The binder, an antibody Fv, covers a patch of β-strands on translation initiation factor IF-1 from Thermus thermophilus, together with an adjoining loop that carries prolines, a tyrosine and an aspartate. It is a mixed surface, where hydrophobic side chains lie among arginines and acidic residues.

Target sequence: MAKEKDTIRTEGVVTEALPNATFRVKLDSGPEILAYISGKMRMHYIRILPGDRVVVEITPYDPTRGRIVYRK

Starting design: VH: EVQLVESGGGLVQPGGSLRLSCAASGFEFSNYFLNWVRQAPGKGLEWVGQILPKYFGGTTHYAESVKGRFTISRDDSKNSLYLQMNSLKTEDTAVYYCARRDDSFDPRFDYWGQGTTVTVSS VL: DIVMTQTPLSLSVTPGQPASISCKSSQSLLQFEFFTYLNWVLQKPGQSPQRLIYEASHRFSGVPDRFSGSGSGTDFTLKISRVEAEDVGVYYCMQTKKLSTFGQGTKLEIK

Computed backbone of the complex, before any changes:
């Protein structure tokens, strides 16, 4: 089975920390989305706070949900 | 209150064209994903396609069965969604619904119109 | 395409008794380690479809708590704890992870 190939990386700023390791992120392109912190970042105890600039993965089918993969 | 009202259905011959409309009210139309879903007589629901808000690029996606023949568009100034259907086939006969995605950041269908009937036959 | 398979396709239930509907997807509906793109929709006789469950287990506002959804990955279940006359109709599972697809539908009848 081929790996998922539809993800796109983009940048934004965290606007709110939410329960269950989720966050609102304002993308540089304009919209605000709901994002979940990657398991890898959680394993390395990376904290995400409002104001942080992050890299998120999204899909073209639903760009309103993403995964935070890097804190800048 | 949220309303979605489809119109433009009718009888058309195979190979013909038809344009459906969905008039929306009661919400900020320009912020929502909009979808077309159809239901052939006595059959289940079949997704036709979607259009994203212009805020997310305004892109469209289609089911393989209609790709190349159907075109979804929106006019945010008129709160209207459209489905242009070309090269119609008898298997396109169905009730066509427009559906809105919930604005809680999830791609889920929360409000549906009453449907408009398209019949493709000789 | 992600294929959605429902079982059973038809269900006849005595009022007050439970009902259970299974939905299986050909691919995982989990995206980004967290989001599950599985929804349940009800179409009552002569009506347009209406919302029931999102993200596998969350009821839309106004949906009675006798409806519950569960499952993850590729296997999902909708349960009605006590079926009432107003629950008759066709239940569809639907994935929205990658283009949308519906299951075949499960017709629920009162017996």
């Amino acid at each position: 089975m081929a790996k998922e190939k539809d993800t796109i990386r983009t940048e934004g700023v965290v606007t709110e920390a939410l329960p269950n390791a989720t966050f609102r992120v304002k993308l540089d392109s304009g919209p605000e989305i709901l994002a979940y912190i990657s398991g890898k970042m959680r394993m390395h105890y990376i904290r995400i706070l409002p104001g942080d600039r992050v890299v998120v993965e999204i899909t073209p089918y639903d760009p309103t949900r993403g995964r935070i993969v890097y804190r800048k | 209150e949220v309303q979605l009202v489809e119109s433009g259905g009718g009888l058309v011959q195979p190979g013909g064209s038809l344009r459906l409309s969905c008039a929306a009210s009661g919400f900020e139309f320009s912020n929502y994903f909009l979808n077309w879903v159809r239901q052939a007589p006595g059959k289940g629901l079949e997704w036709v396609g979607q259009i994203l808000p212009k805020y997310f690029g305004g892109t469209t996606h289609y089911a393989e069965s209609v790709k190349g023949r159907f075109t979804i568009s929106r006019d945010d100034s008129k709160n209207s969604l459209y489905l242009q259907m070309n090269s119609l086939k008898t298997e396109d006969t169905a009730v066509y619904y427009c559906a809105r995605r919930d604005d809680s950041f999830d791609p889920r269908f929360d409000y549906w119109g009453q449907g408009t009937t398209v019949t493709v036959s000789s | 395409d992600i294929v959605m398979t429902q079982t059973p396709l038809s269900l006849s239930v005595t009022p007050g008794q439970p009902a259970s509907i299974s939905c299986k997807s050909s691919q995982s509906l989990l995206q980004f380690e967290f989001f599950t793109y599985l929804n349940w929709v009800l179409q009552k006789p002569g009506q347009s479809p209406q919302r029931l469950i999102y993200e596998a287990s969350h009821r839309f506002s106004g949906v009675p708590d006798r409806f519950s959804g569960s499952g993850s990955g590729t296997d999902f279940t909708l349960k009605i704890s006590r079926v009432e006359a107003e629950d008759v109709g066709v239940y569809y599972c639907m994935q929205t992870k990658k283009l949308s697809t519906f299951g075949q539908g499960t017709k629920l009848e009162i017996k």

Every structure and outcome here is computed, and none rests on a binding measurement. Numbering is sequential along each chain. Binder residues are always marked heavy or light, and all others belong to the target. Each step mutates the template, meaning the best design so far, and is judged against it.

## Step 1: light F35D

Light F35D, in CDR-L1, brings a large predicted loss. The phenylalanine lies against target Leu34, Ala35, Tyr36 and Arg65. Aspartate forms a hydrogen bond to Tyr36 and a salt bridge with Arg65, but no longer reaches Leu34 or Ala35. The polar pairings apparently cannot repay the lost hydrophobic cover and the cost of desolvating a charge.

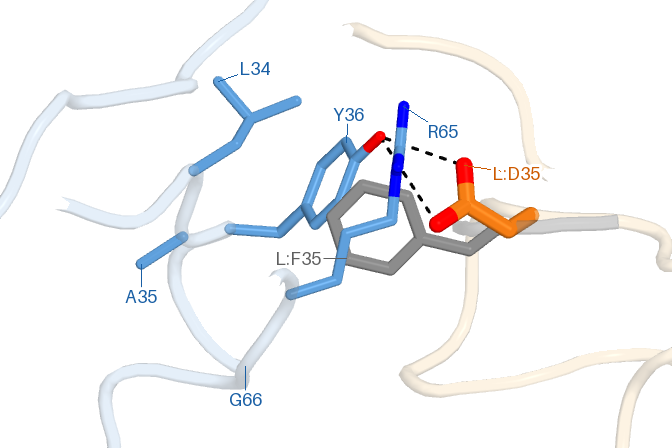
Light F35D, with the old side chain in gray, the new one in orange, and target Leu34, Ala35, Tyr36 and Arg65 in blue. Each close-up shows one of several predicted models, with close polar atoms joined by dashes; the text goes by what most predictions agree on, which may be fewer bonds.

## Step 2: light F35W

With light F35W, predicted affinity is lower. The indole keeps target Leu34, Ala35 and Arg65 and donates a hydrogen bond to the Gly66 backbone, but gives up Tyr36. Heavy Gln50 and heavy Tyr55 also lose their hydrogen bonds to the target backbone, so the larger ring may change how the Fv sits.

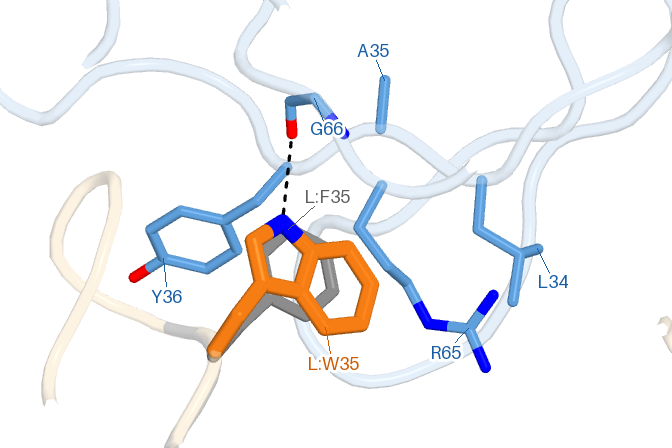
Light F35W beside target Leu34, Tyr36, Arg65 and Gly66.

## Step 3: light F32Q

Light F32Q, also in CDR-L1, underperforms by a wide margin in silico. The original ring nestles among target Thr7, Glu57, Ile58, Thr59, Arg65, Gly66 and Arg67. The mutant cannot be placed reliably on the target, so its contacts are unknown. My inference is that the ring is an anchor that a flexible, polar side chain cannot replace.

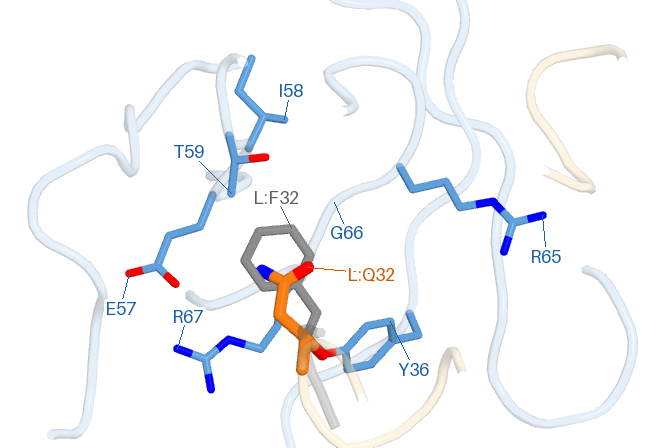
Light F32Q with target Glu57 to Thr59 and Arg65 to Arg67.

## Step 4: light K97Y

The predicted effect of light K97Y, in CDR-L3, is negative. Lysine only grazes target Tyr61, whereas tyrosine makes a hydrogen bond to Glu4. Meanwhile heavy Gln50 and heavy Tyr55 let go of the backbones of Tyr61 and Gly30, respectively. A new bond near the target's N-terminus may be poor compensation for those.

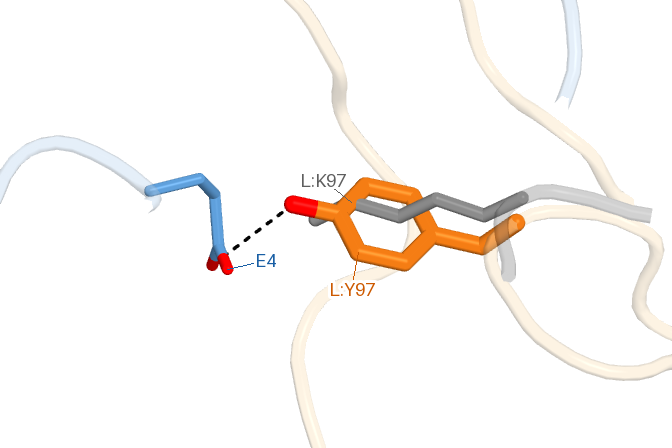
Light K97Y next to target Glu4.

## Step 5: light F34Y

Light F34Y, in CDR-L1, gives a slight predicted gain and becomes the template. Either ring rests on target Asn20, Thr22 and Tyr36. The hydroxyl finds no new partner, so the contacts do not explain the small difference.

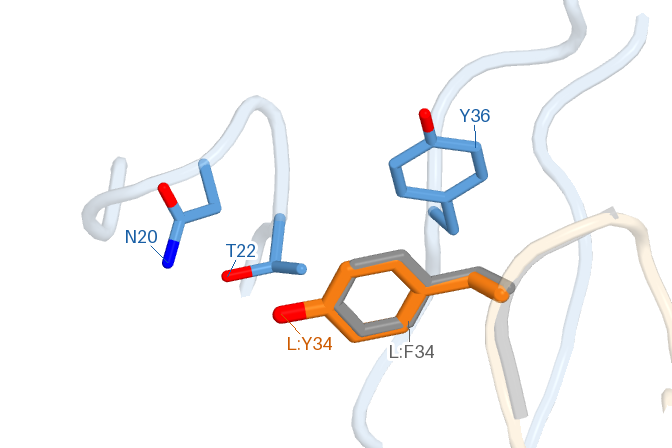
Light F34Y against target Asn20, Thr22 and Tyr36.

## Step 6: light F35W

On the new template, light F35W again underperforms in silico. This time tryptophan keeps all of phenylalanine's partners while adding the bond to the target Gly66 backbone. However, heavy Phe105 and heavy Pro107 lose touch with Arg65, and light Glu33 with Tyr36. The extra bulk seems to be accommodated at its neighbours' expense.

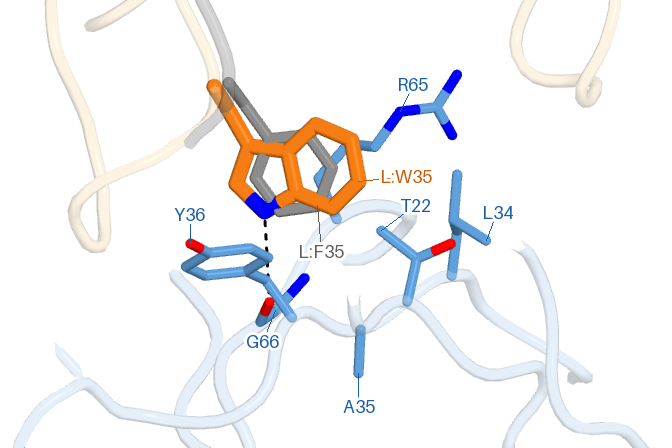
Light F35W among target Leu34, Ala35, Tyr36, Arg65 and Gly66.

## Step 7: heavy P107Y

Heavy P107Y, in CDR-H3, leaves predicted affinity about the same and is not kept. Proline touches target Arg65, and tyrosine extends to Leu34 as well. Heavy Asp102 gains a salt bridge with Arg65 but approaches the like-charged Asp62, while heavy Phe105 loses its hold on Leu34 and Arg65. It looks like an even exchange.

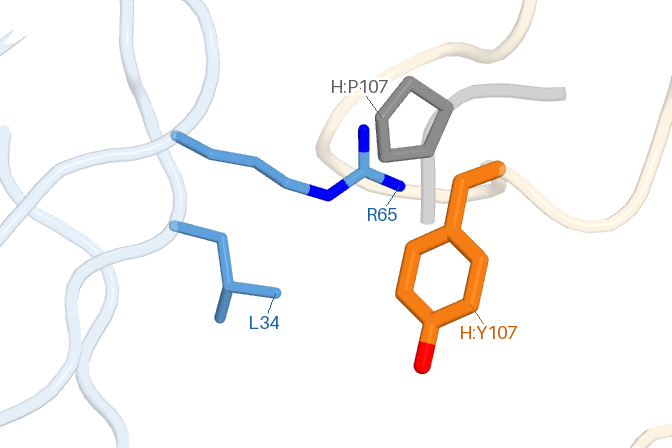
Heavy P107Y near target Leu34 and Arg65, with the old binder laid onto the new pose.

## Step 8: light Y34V

Light Y34V produces a predicted loss. Valine still meets target Tyr36 but falls short of Asn20 and Thr22, which the ring covers, and CDR-H3 sheds contacts with Leu34 and Arg65. Hydrophobicity alone appears insufficient here without the reach of a ring.

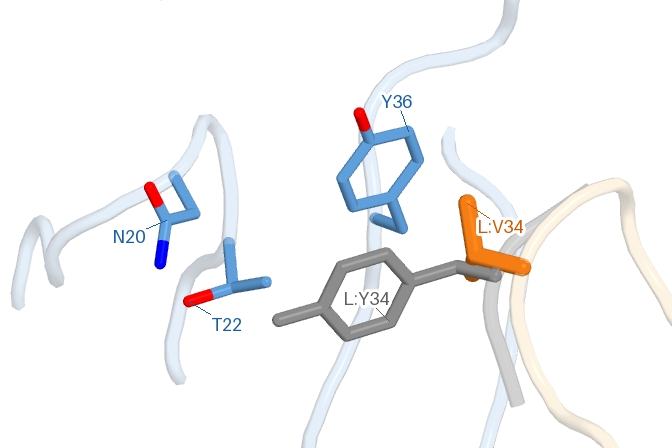
Light Y34V beside target Asn20, Thr22 and Tyr36.

## Step 9: light F35D

When light F35D is made next to light Tyr34, predicted affinity is far lower. As in step 1, aspartate pairs with target Tyr36 and Arg65 and abandons Leu34 and Ala35. The same result in both backgrounds strengthens the case that this spot needs nonpolar cover, despite the arginine nearby.

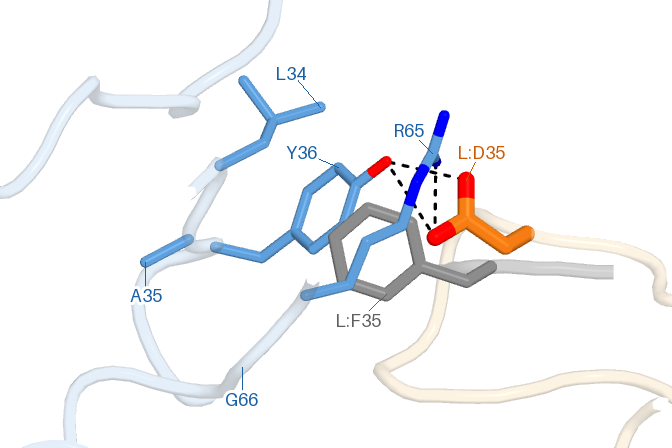
Light F35D with target Leu34, Ala35, Tyr36 and Arg65.

## Step 10: heavy L52F

Heavy L52F, in CDR-H2, slightly outperforms the template in silico and is carried forward alongside light F34Y. Leucine touches only target Pro63, while phenylalanine spans Pro63 and Tyr61. Aromatic faces sit well against proline and tyrosine rings, which plausibly outweighs losing the heavy Gln50 hydrogen bond to the Tyr61 backbone and the heavy Pro107 contact with Arg65.

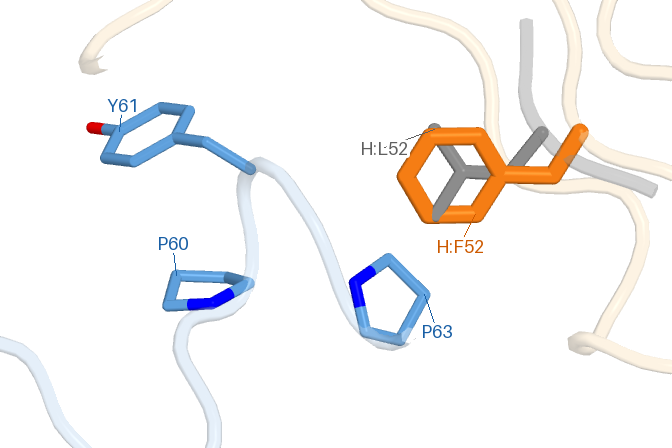
Heavy L52F at target Pro60, Tyr61 and Pro63.

## Step 11: heavy Y55A, F56W, S104A and light Y34F

Together, heavy Y55A, heavy F56W, heavy S104A and light Y34F are about neutral in silico, so the template stands. In CDR-H2, heavy Ala55 retains little of the tyrosine's contact with target Pro31, while heavy Trp56 reaches further, to Leu27. In CDR-H3, heavy Ala104 makes a backbone hydrogen bond to Arg65, which serine hardly meets. Light Phe34 keeps the tyrosine's partners. Gains and losses may cancel, or each may simply be small.

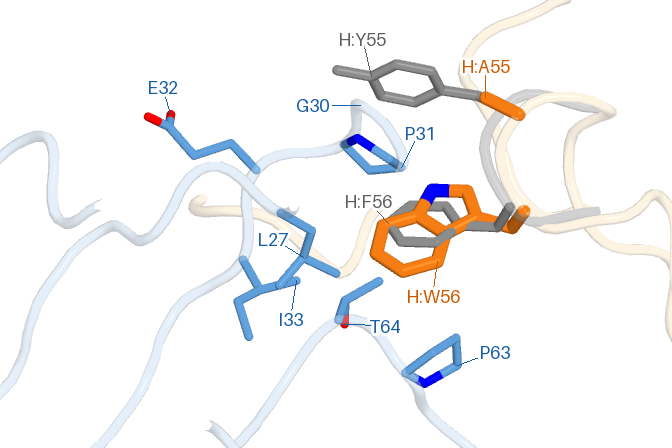
Heavy F56W and heavy Y55A with target Leu27, Pro31, Ile33 and Pro63.

## Step 12: heavy F56W

Heavy F56W alone makes no appreciable difference to predicted affinity and is not retained. Tryptophan keeps the phenylalanine's contacts with target Pro31, Ile33, Pro63 and Thr64 and adds Leu27, and heavy Asp106 picks up a salt bridge with Arg65. This largely hydrophobic patch seems to have room for either ring.

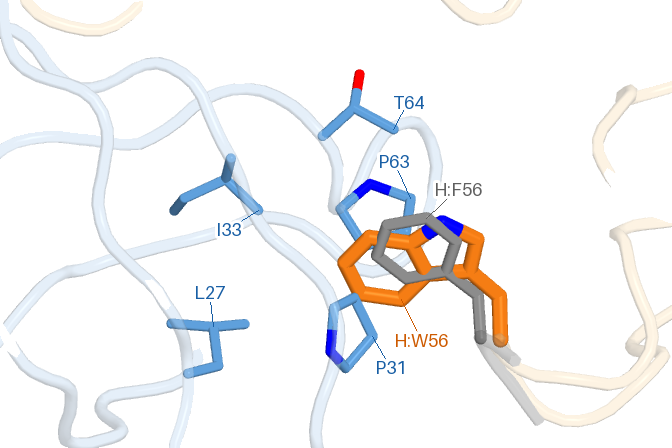
Heavy F56W against target Leu27, Pro31, Ile33, Pro63 and Thr64.

## Step 13: light K97I

For light K97I the predicted effect is neutral, leaving the template as it is. Like lysine, isoleucine only skims target Tyr61, and it also brushes Lys3, which light Leu30 and light Gln31 now contact. The lysine's charge therefore seems dispensable, although step 4 shows that not every replacement is tolerated.

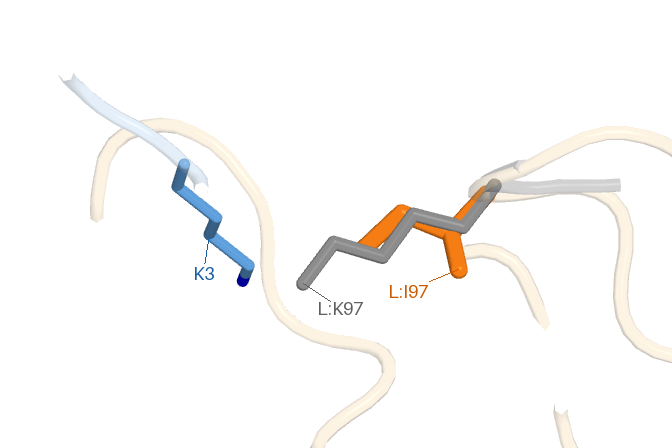
Light K97I near target Lys3.

## Step 14: light F32R, E33V, Y34L and E55Y

Combining light F32R, light E33V and light Y34L in CDR-L1 with light E55Y in CDR-L2 causes a large predicted loss. No trustworthy model of the complex emerges. In the template, light Phe32 and light Tyr34 lay their rings on the target, and light Glu33 engages Tyr36, the Gly39 backbone and Arg67, whereas light Glu55 has no consistent partner. Stripping CDR-L1 is the likely cause, in line with steps 3 and 8, but no single mutation can be blamed.

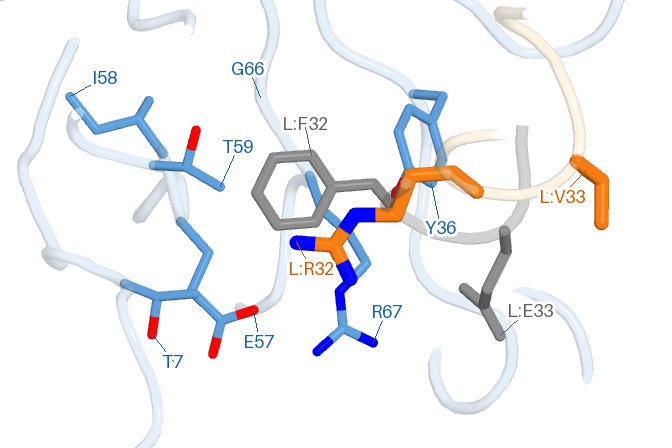
Light F32R and light E33V with target Thr7, Tyr36, Glu57 and Arg67.

## Step 15: light Q31T

Light Q31T, in CDR-L1, lowers predicted affinity. Glutamine lies against target Thr59, while the shorter, branched threonine contacts Glu4 instead. Elsewhere, heavy Phe105 loses Leu34, and heavy Asp103 bonds to Thr64 but comes close to Asp62. Both the lost packing and that repulsion could contribute.

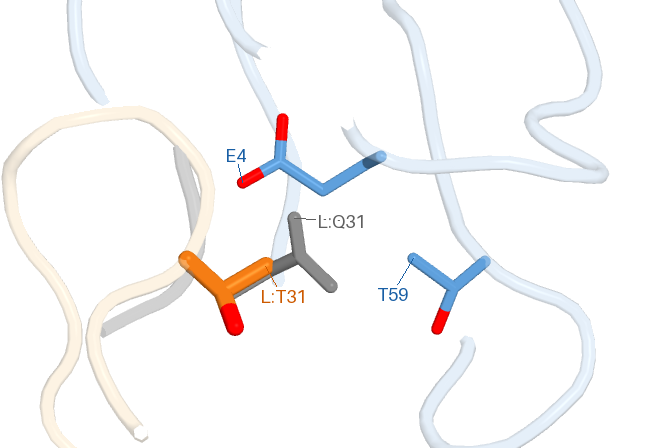
Light Q31T with target Glu4 and Thr59.

## Step 16: light Y34N

Light Y34N has a strongly negative predicted effect. Like valine, asparagine holds on to target Tyr36 and loses Asn20 and Thr22, and new heavy-chain contacts with Pro60 and Arg65 do not rescue it. The drop exceeds valine's, albeit from a different template, perhaps because asparagine gives up hydrophobicity as well as reach.

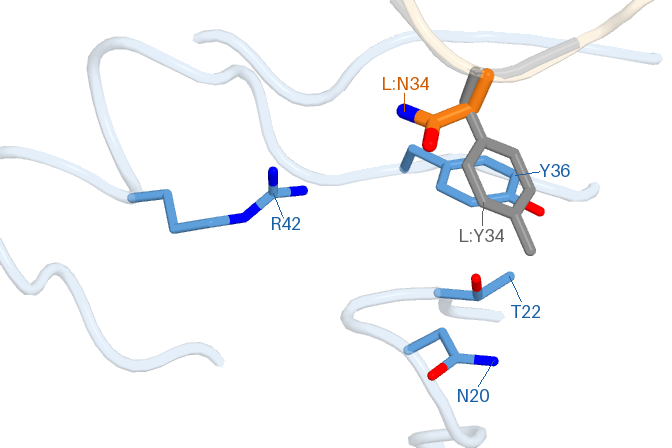
Light Y34N beside target Asn20, Thr22, Tyr36 and Arg42.

## Step 17: heavy F56W, D102E, S104A and light Y34F

The set of heavy F56W, heavy D102E, heavy S104A and light Y34F yields a clear predicted gain, and all four enter the template. In CDR-H3, heavy Asp102 has no stable target contact, but the longer glutamate forms a salt bridge with Arg65. Heavy Ala104 sits against the same arginine, which serine only grazes. Heavy Trp56 adds Leu27, and light Phe34 keeps its predecessor's contacts. Heavy Phe105 also gains Leu18 and light Phe35 gains Gly66, though heavy Arg101 comes near the like-charged Arg65.

It is tempting to credit the glutamate, since the other three mutations appear in the neutral step 11. But that variant also lacks heavy Tyr55, and heavy D102E is never tested alone, so the gain belongs to the combination.

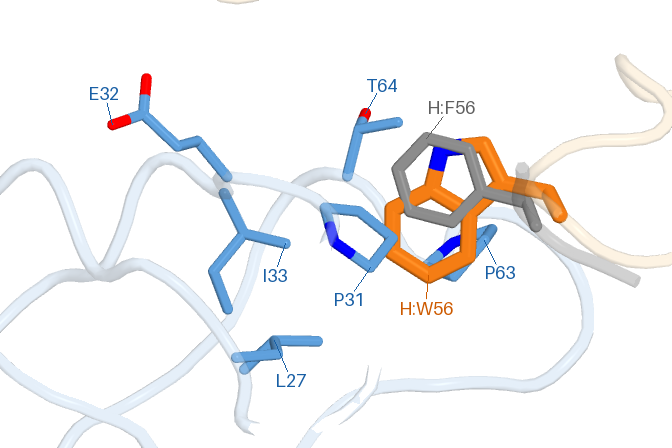
Heavy F56W among target Leu27, Pro31, Ile33, Pro63 and Thr64.

## Step 18: light F34Y

Light F34Y now leaves predicted affinity essentially unchanged, and phenylalanine stays. Both rings cover target Asn20, Thr22 and Tyr36. Elsewhere, heavy Arg101 gains packing against Asp62 and light Glu33 loses it against Tyr36. Read with step 5, this suggests that the ring matters much more than its hydroxyl.

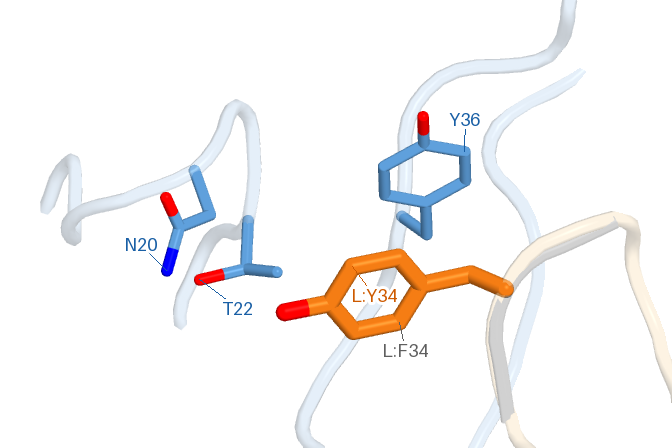
Light F34Y with target Asn20, Thr22 and Tyr36.

## The resulting design

The best design overall comes from step 17. It differs from the start by heavy L52F, F56W, D102E and S104A, with the light chain back at its starting sequence. Its predicted affinity is far higher than the start's, and its interface is modelled with confidence.

Final sequence: VH: EVQLVESGGGLVQPGGSLRLSCAASGFEFSNYFLNWVRQAPGKGLEWVGQIFPKYWGGTTHYAESVKGRFTISRDDSKNSLYLQMNSLKTEDTAVYYCARREDAFDPRFDYWGQGTTVTVSS VL: DIVMTQTPLSLSVTPGQPASISCKSSQSLLQFEFFTYLNWVLQKPGQSPQRLIYEASHRFSGVPDRFSGSGSGTDFTLKISRVEAEDVGVYYCMQTKKLSTFGQGTKLEIK

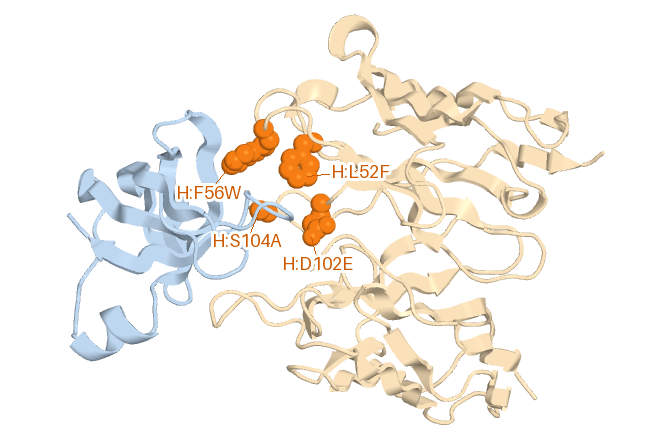
The whole final complex, with the target in pale blue, the binder in pale orange and the side chains that differ from the start as orange spheres.

## What this target wants

The predictions favor an aromatic CDR-L1 above all. Light Phe32 sits among the target segments around Ile58 and Gly66, light Phe35 covers Leu34 and Tyr36, and either phenylalanine or tyrosine at light position 34 spans Asn20, Thr22 and Tyr36. Beside them, glutamine is preferred to threonine at light position 31.

On the heavy chain, they slightly favor phenylalanine over leucine at heavy position 52, against target Pro63, and accept phenylalanine or tryptophan at heavy position 56. Around Arg65, the favored combination includes heavy Glu102 for charge pairing and a small, nonpolar heavy Ala104, with heavy Phe105 lying across the neighbouring strands.

The predictions disfavor trading the CDR-L1 rings for smaller or nonaromatic polar side chains, even when a salt bridge is on offer. They also disfavor tryptophan at light position 35 and tyrosine at light position 97, where a new hydrogen bond comes with contacts lost elsewhere in the interface.